User: The target is an anti-sigma regulatory factor, a serine/threonine protein kinase from Nocardiopsis.

Target sequence: MNQAIPRQSTPEGVTGRRTPTLQPPWRMRFEDSDRCGIVLGSDPRHVGIARDWAYRNARSPRRAAFPLVLAVSLLVTNAQQHSRSGDPGGTVRVTLHRKPHTYTLTVTDDGPRPDQPIRFPRPRKPTEPLEATGNGLLMLDELSVSWDWTGNAGESLTVRALIDRSGEQWAGAPSTKV

Starting minibinder: MRRRRRALLALGGGFREIYAAASDLFSDEEAVKIVTRILDRFVRLGEITEEEKEELIELFKEFLKRMRAKEAQ

Predicted complex (target, then binder):
């Protein structure tokens, strides 16, 4: 089992300030040592930061962490593309709760833009045309044991996913790199 | 009635996320197996046809070649 190493992915020079002029990313504090979180901004480059954060905090072999890392990537991207999280000053809040055999992942956006119809996440029905964006929920169905969402119309939306921690179902035949 | 061409275009965004998550951990052959597994579930759920799955796999292989070529520069 890999030892957990608490590391911040934020630039070192942004710590210690409480003013709103400091921008994400920054980590969240929890009393429970099996809970962690990160707040990301609207910058698309923050998706890579979120992947690195998820990888480090999975406390699982790299290949076993793949479904968690991909789920984080898809959900942060979805939040940035489809909510105020993608606007200047927007945020995406990601939390991870490590359990013996599962992860509980949450991703919370800043809520819908005022001029857009209120939409709640759901799997696409087979009779619906695929859209150019939003297909991350189809993939989340495969990556997770289950997922759901919470949120009121016009407010922040939180997607919650329960992800199997073993990762063995994602390993192919090893190459020389394994 | 399925809309195969649009399904092929729409799933291309997921390829970038899969590549970003997988590229340092898995060989290209392993990445194709990951995509195939995801697409097999979509077939079982009726989201795509078997023919659409095979087309998407080939598109993912082409995508991998392009990404590797760009990274090598």
């Amino acid at each position: 089992m890999n030892q957990a190493i608490p590391r911040q992915s934020t630039p070192e020079g942004v710590t210690g300030r409480r003013t709103p002029t400091l921008q994400p990313p920054w980590r969240m504090r929890f009393e429970d040592s099996d809970r962690c979180g990160i707040v990301l901004g609207s910058d698309p480059r923050h998706v890579g930061i979120a992947r690195d954060w998820a990888y480090r905090n999975a406390r699982s072999p790299r290949r076993a962490a793949f479904p968690l890392v991909l789920a984080v990537s898809l959900l942060v991207t979805n939040a940035q593309q489809h909510s105020r999280s993608g606007d200047p000053g927007g945020t995406v809040r990601v939390t991870l709760h490590r359990k013996p055999h599962t992860y509980t992942l949450t991703v919370t956006d800043d809520g819908p833009r005022p001029d857009q119809p209120i939409r709640f996440p759901r799997p696409r029905k087979p009779t619906e045309p695929l859209e150019a964006t939003g297909n991350g929920l189809l993939m989340l169905d495969e990556l997770s044991v289950s997922w759901d969402w919470t949120g009121n119309a016009g407010e922040s939306l939180t997607v919650r996913a329960l992800i199997d921690r073993s990762g063995e179902q994602w390993a192919g035949a090893p190459s020389t790199k394994v | 009635m399925r809309r195969r061409r649009r399904a092929l275009l729409a799933l291309g965004g997921g390829f970038r996320e899969i590549y970003a998550a997988a590229s340092d951990l898995f060989s290209d052959e392993e990445a194709v197996k990951i995509v195939t597994r995801i697409l097999d579930r979509f077939v079982r759920l009726g989201e795509i046809t078997e023919e659409e799955k095979e087309e998407l796999i080939e598109l993912f292989k082409e995508f991998l070649k392009r990404m590797r070529a760009k990274e090598a520069q």

The structures and binding effects discussed here are predicted, not measured.

Estimate whether the binder substitution R3F improves, impairs, or maintains binding.

Advisor: It likely maintains binding, so the starting design remains the baseline. Neither arginine nor phenylalanine at this loop position keeps steady contact with the target. The binder's R6 loses its contact with target P129, at no apparent cost.

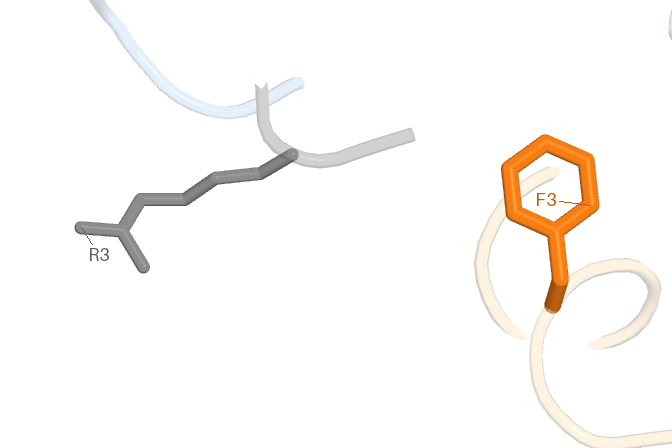
R3F, with the old side chain gray and the new one orange; target residues, blue in close-ups, are too distant to appear. Dashes in these pictures mark polar contacts in a single prediction; the text counts only contacts that most of the models share.

User: Does A10Q make this a better binder?

Advisor: No, it is predicted to be no different. In the binder's loop, A10 rests against target L130 and makes a backbone hydrogen bond to N135. Glutamine touches target A132 instead, apparently an even trade.

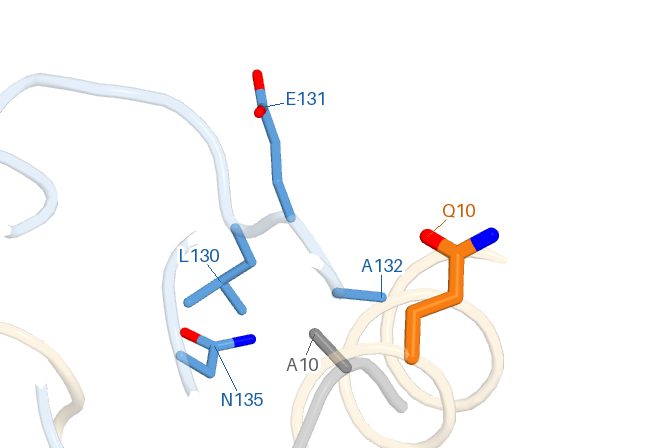
A10Q beside target L130, E131, A132 and N135.

User: Claim: the R41K variant and the baseline bind about equally. True or false?

Advisor: True, according to the predictions. R41, on the binder's second helix, forms a salt bridge with target E142, while lysine pairs with neighboring D141. Either positive side chain seems to suit this acidic patch. The baseline keeps arginine.

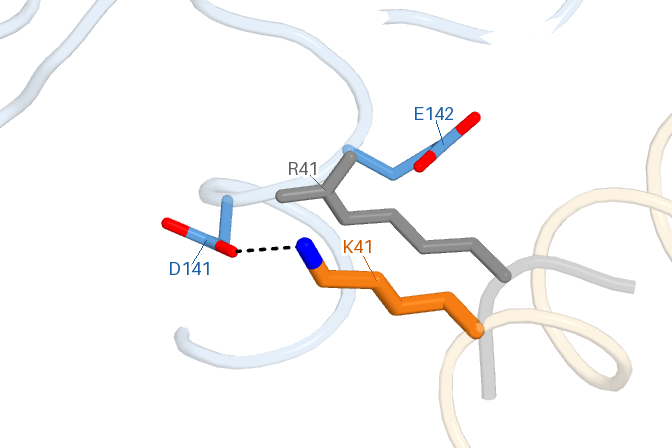
R41K with target D141 and E142.

User: Does A22F compromise recognition of the target?

Advisor: Yes, predicted recognition suffers. A22, on the binder's first helix, sits against target F66. A bulky ring may not fit where that methyl group does, but the variant cannot be placed reliably on the target, so crowding is only an inference.

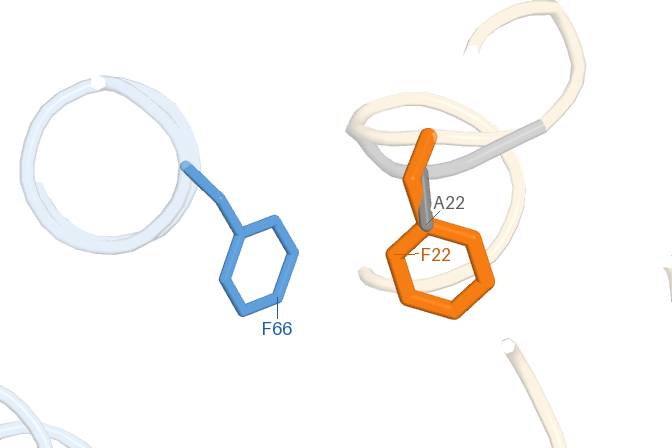
A22F next to target F66.

User: What is the expected affinity change for I18L?

Advisor: None to speak of, and isoleucine stays. Both side chains reach from the first helix to target L70, and their matching size and hydrophobicity probably make them interchangeable. A salt bridge also appears between binder D24 and target R62, without evident benefit.

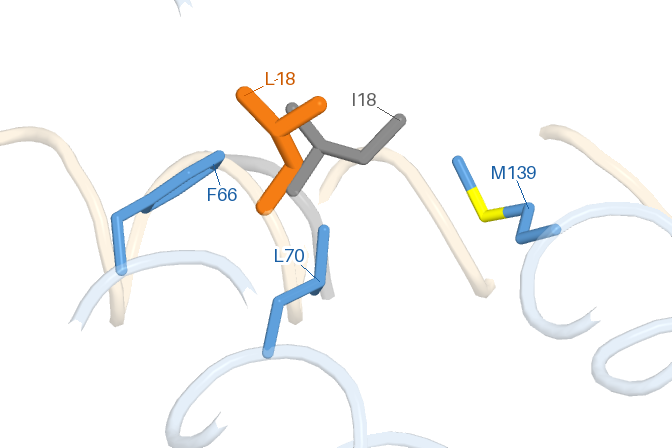
I18L among target F66, L70 and M139.

User: Estimate whether A21L with R41K improves, impairs, or maintains binding.

Advisor: The pair likely impairs it. In the baseline, binder A21 nestles against target F66 and L70, and binder R41 pairs with target E142. The variant has no dependable binding arrangement. Since R41K alone is tolerated, suspicion falls on the larger leucine, by itself or in combination.

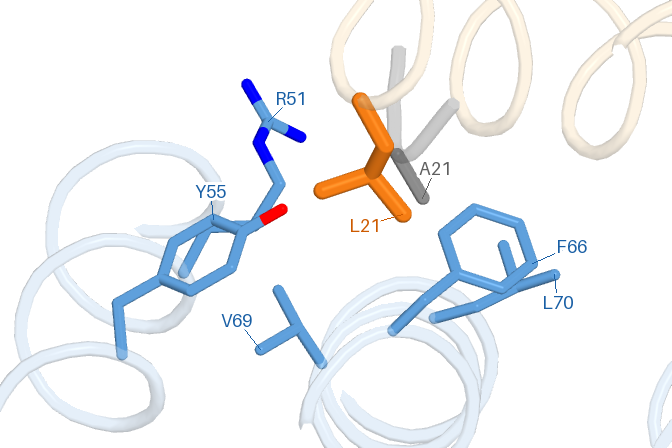
A21L with target R51, Y55, F66, V69 and L70.

User: Does combining I18M with R41K make a better binder?

Advisor: No, a worse one is predicted. Its position on the target is uncertain, leaving the contacts with target L70 and E142 in doubt. Given the neutral trials of I18L and R41K, flexible methionine may fill the spot beside L70 less well than a branched side chain, though I18M is not tried alone.

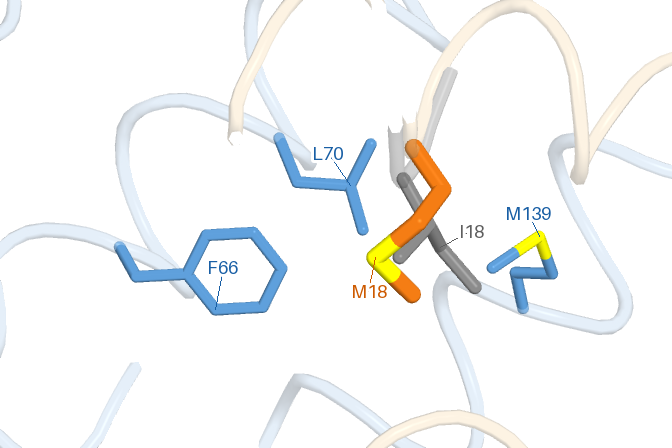
I18M near target F66, L70 and M139.

User: Claim: the S27R variant and the baseline bind about equally. True or false?

Advisor: False; the variant is predicted to bind worse. S27 lies in the loop between the binder's first and second helices and has no lasting target contact. The arginine variant yields no trustworthy placement, so the contacts don't explain the decline.

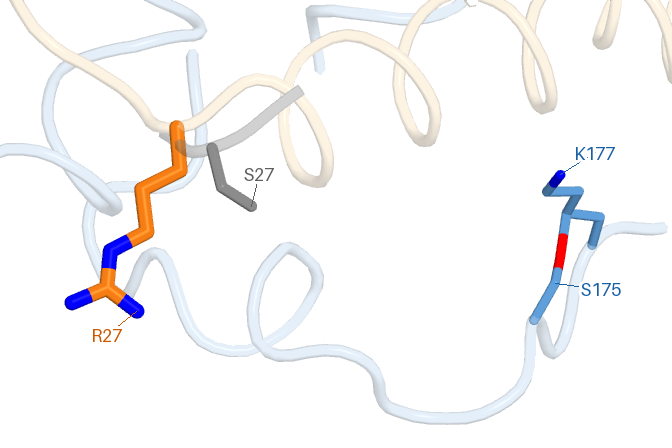
S27R with target S175 and K177.

User: Does E47Y compromise recognition of the target?

Advisor: No, predicted recognition improves, and this variant becomes the baseline. E47, in the loop after the binder's second helix, forms a salt bridge with target R124. Tyrosine replaces that with backbone hydrogen bonding to R124 and lies against target R124, K125, P126 and L138.

A broad ring covering proline, leucine and the nonpolar parts of the basic residues plausibly offers more than the charge pair. Elsewhere, binder A10 trades target L130 and N135 for A132.

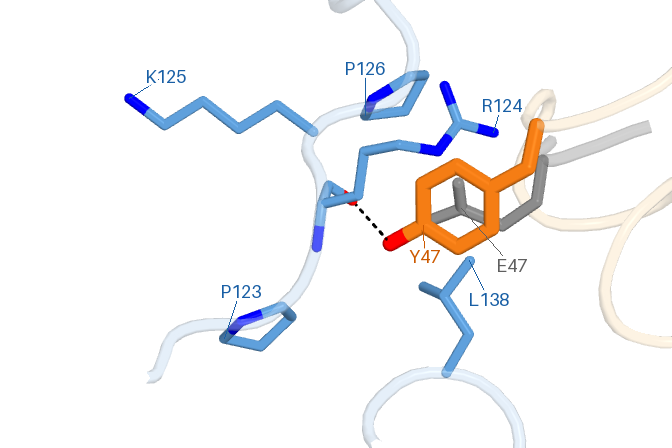
E47Y alongside target P123, R124, K125, P126 and L138.

User: What is the expected affinity change for R41K plus F42E?

Advisor: A decrease. Binder K41 preserves the salt bridge to target E142. Its neighbor F42, however, normally packs against target L138 and M139, and glutamate gives up that packing while bringing a negative charge near E142. Lost hydrophobic contact and repulsion are the likely causes, since R41K is neutral in the starting design.

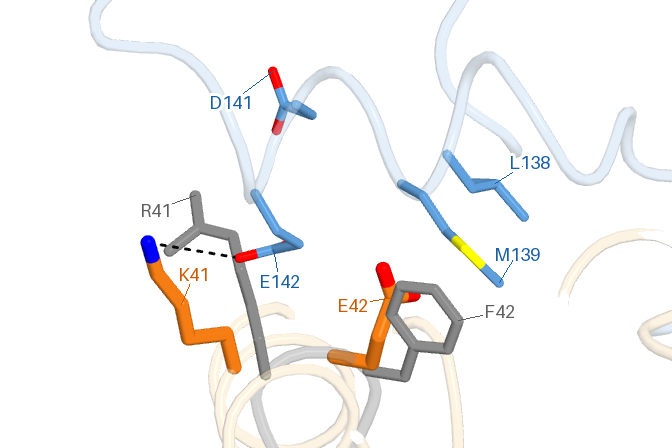
R41K and F42E with target L138, M139, D141 and E142.

User: Estimate whether L45D improves, impairs, or maintains binding.

Advisor: It likely improves binding, and D45 joins Y47 in the baseline. Leucine and aspartate both merely graze target P126 from the second helix. Elsewhere, binder E17 gains packing against target T77, while binder L11 leaves target N135 and Y47 loses part of its hydrogen bonding to target R124. These shifts don't clearly account for the gain.

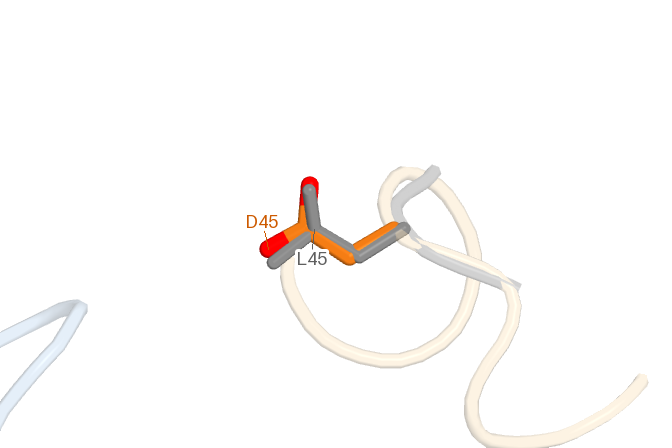
L45D, with no target residue near enough to be drawn.

User: Do E17N and D24E together make a better binder?

Advisor: Yes, the prediction says they do, and both enter the baseline. On the first helix, E17 forms a salt bridge with target R51, hydrogen-bonds to S73 and T77, and touches L74 and T77. The shorter, neutral asparagine gives up the bridge, keeps the hydrogen bonds and fits against S73 and L74.

This suggests that those target hydroxyls need a polar partner but not a charged one. Binder position 24 has no steady contact before or after, yet neither substitution can be credited alone.

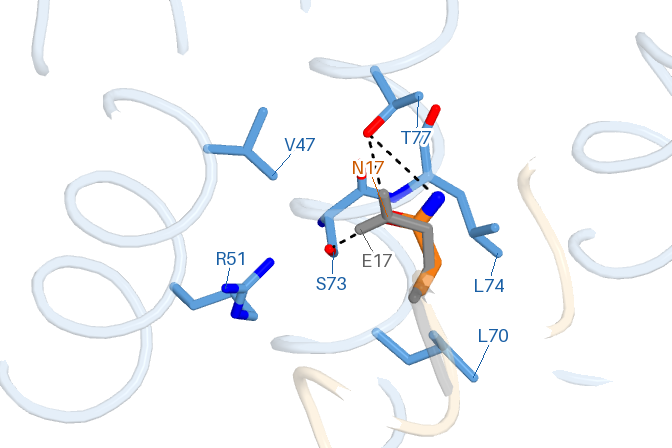
E17N surrounded by target V47, R51, L70, S73, L74 and T77.

User: Claim: the K33Y variant and the baseline bind about equally. True or false?

Advisor: False; its computed binding is far worse. K33, on the second helix, only brushes target A171. Tyrosine presses against target G172, A173 and P174, but the binder shifts: its A22 leaves target F66, and its L25 loses a backbone hydrogen bond to target R63. The new contacts seem to come at the expense of seating the first helix.

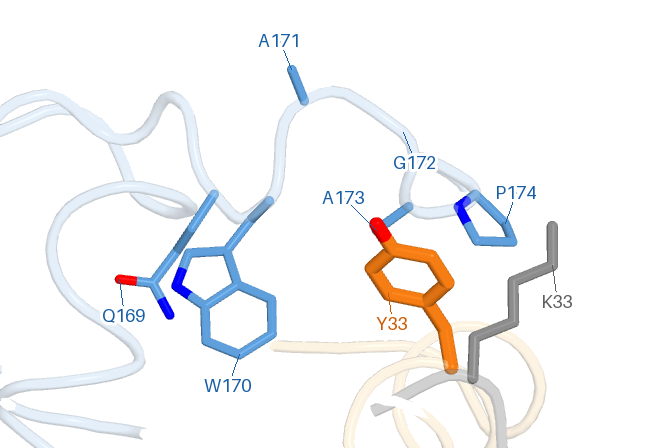
K33Y beside the target stretch from Q169 to P174.

User: Does A21L on its own compromise recognition?

Advisor: Yes, severely, in the prediction. Leucine keeps alanine's contacts with target F66 and L70 and adds packing against Y55 and V69, but the backbone hydrogen bond to Y55 disappears. Binder N17 also loses its hold on target S73 and L74. The extra bulk probably props the helix away from the target, consistent with the earlier trial containing A21L.

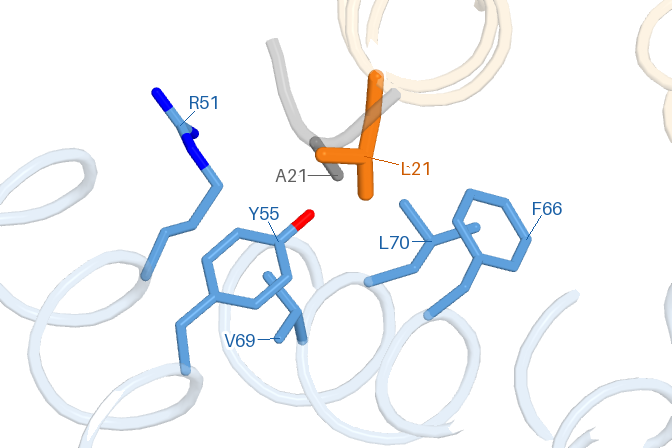
A21L amid target R51, Y55, F66, V69 and L70.

User: What is the expected affinity change for R44E?

Advisor: A large decrease. In the baseline, R44 on the second helix forms a salt bridge with target E142, whereas glutamate finds no steady partner. Binder R37 also loses its bridge to E142, and binder R41 lets go of target D141. Reversing one charge appears to unsettle the whole arginine cluster facing this acidic patch.

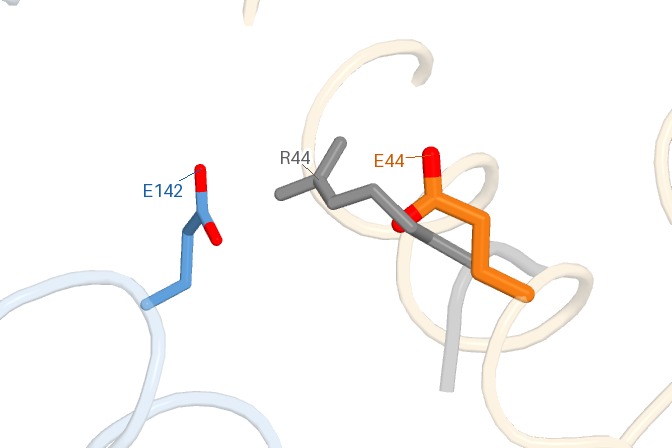
R44E with target E142.

User: Estimate whether R41Y improves, impairs, or maintains binding.

Advisor: It likely impairs binding, and by a lot. Arginine hydrogen-bonds to the backbone of target D141 and pairs with E142, while tyrosine only leans on E142. Binder R37 loses its bridge to E142 too, and binder D45 ends up near that like charge. As lysine is tolerated here in the starting design, positive charge seems to be what matters.

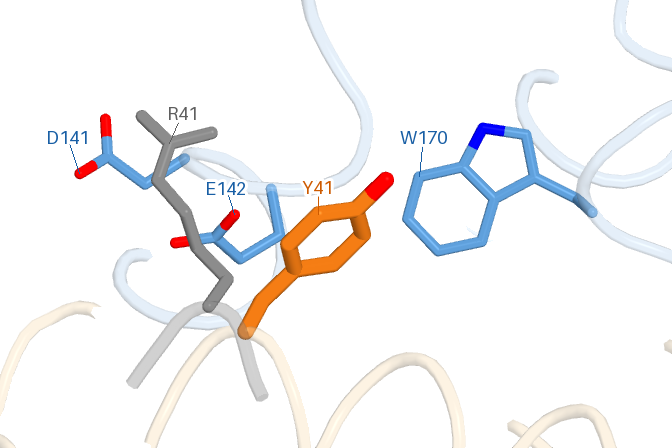
R41Y near target D141, E142 and W170.

User: Do N17A and Y47E together make a better binder?

Advisor: No, a far worse one is predicted, with no reliable placement on the target. Alanine lacks the amide that hydrogen-bonds to target S73 and T77, and glutamate lacks the ring that covers target R124 through P126 and L138. Y47E undoes an earlier gain, but this trial cannot separate its share of the loss from that of N17A.

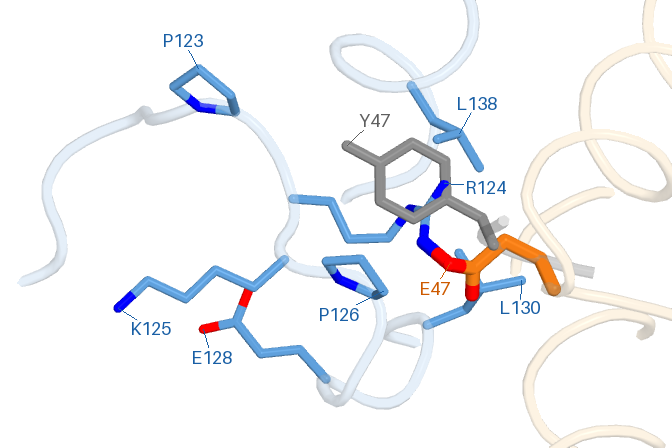
Y47E with target P123 through P126, E128, L130 and L138.

User: Which design comes out best overall?

Advisor: The one carrying E17N, D24E, L45D and E47Y. It is predicted to bind far better than the starting design, and its interface is modelled with confidence.

Its sequence: MRRRRRALLALGGGFRNIYAAASELFSDEEAVKIVTRILDRFVRDGYITEEEKEELIELFKEFLKRMRAKEAQ

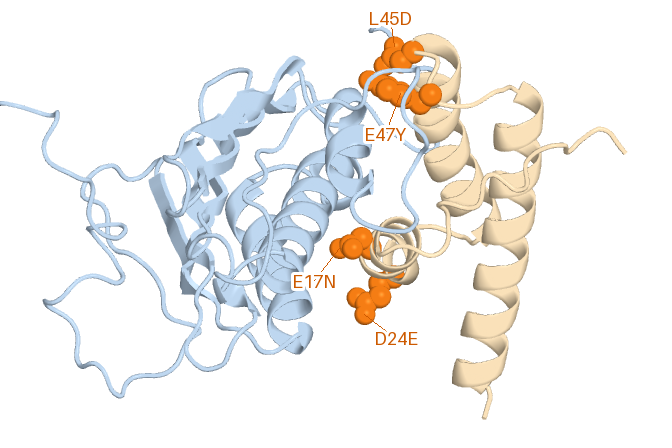
The final complex, with the target pale blue, the binder pale orange and the substituted side chains as orange spheres.

User: What does this target want from a binder?

Advisor: On the binder's first helix, the predictions favor a hydrogen-bonding side chain at 17 for target S73 and T77, a branched hydrophobic one at 18 for target L70, and small alanines at 21 and 22 against target F66. Binder F26 and I34 also flank F66, and binder E30 pairs with target R63, though no trial varies them.

On the second helix, they favor positive charges at 37, 41 and 44 around target E142, with a hydrophobic residue such as F42 against target L138 and M139. In the following loop, they favor tyrosine at 47 over target R124 through P126. D45 is preferred to leucine for unclear reasons, despite lying near target D141, and the contribution of binder E24 is unresolved.

They argue against bulk at binder positions 21 and 22, arginine at 27, tyrosine at 33 or 41, and acidic residues at 42 or 44. Added contact at one position appears to be a poor bargain when it loosens the interface elsewhere.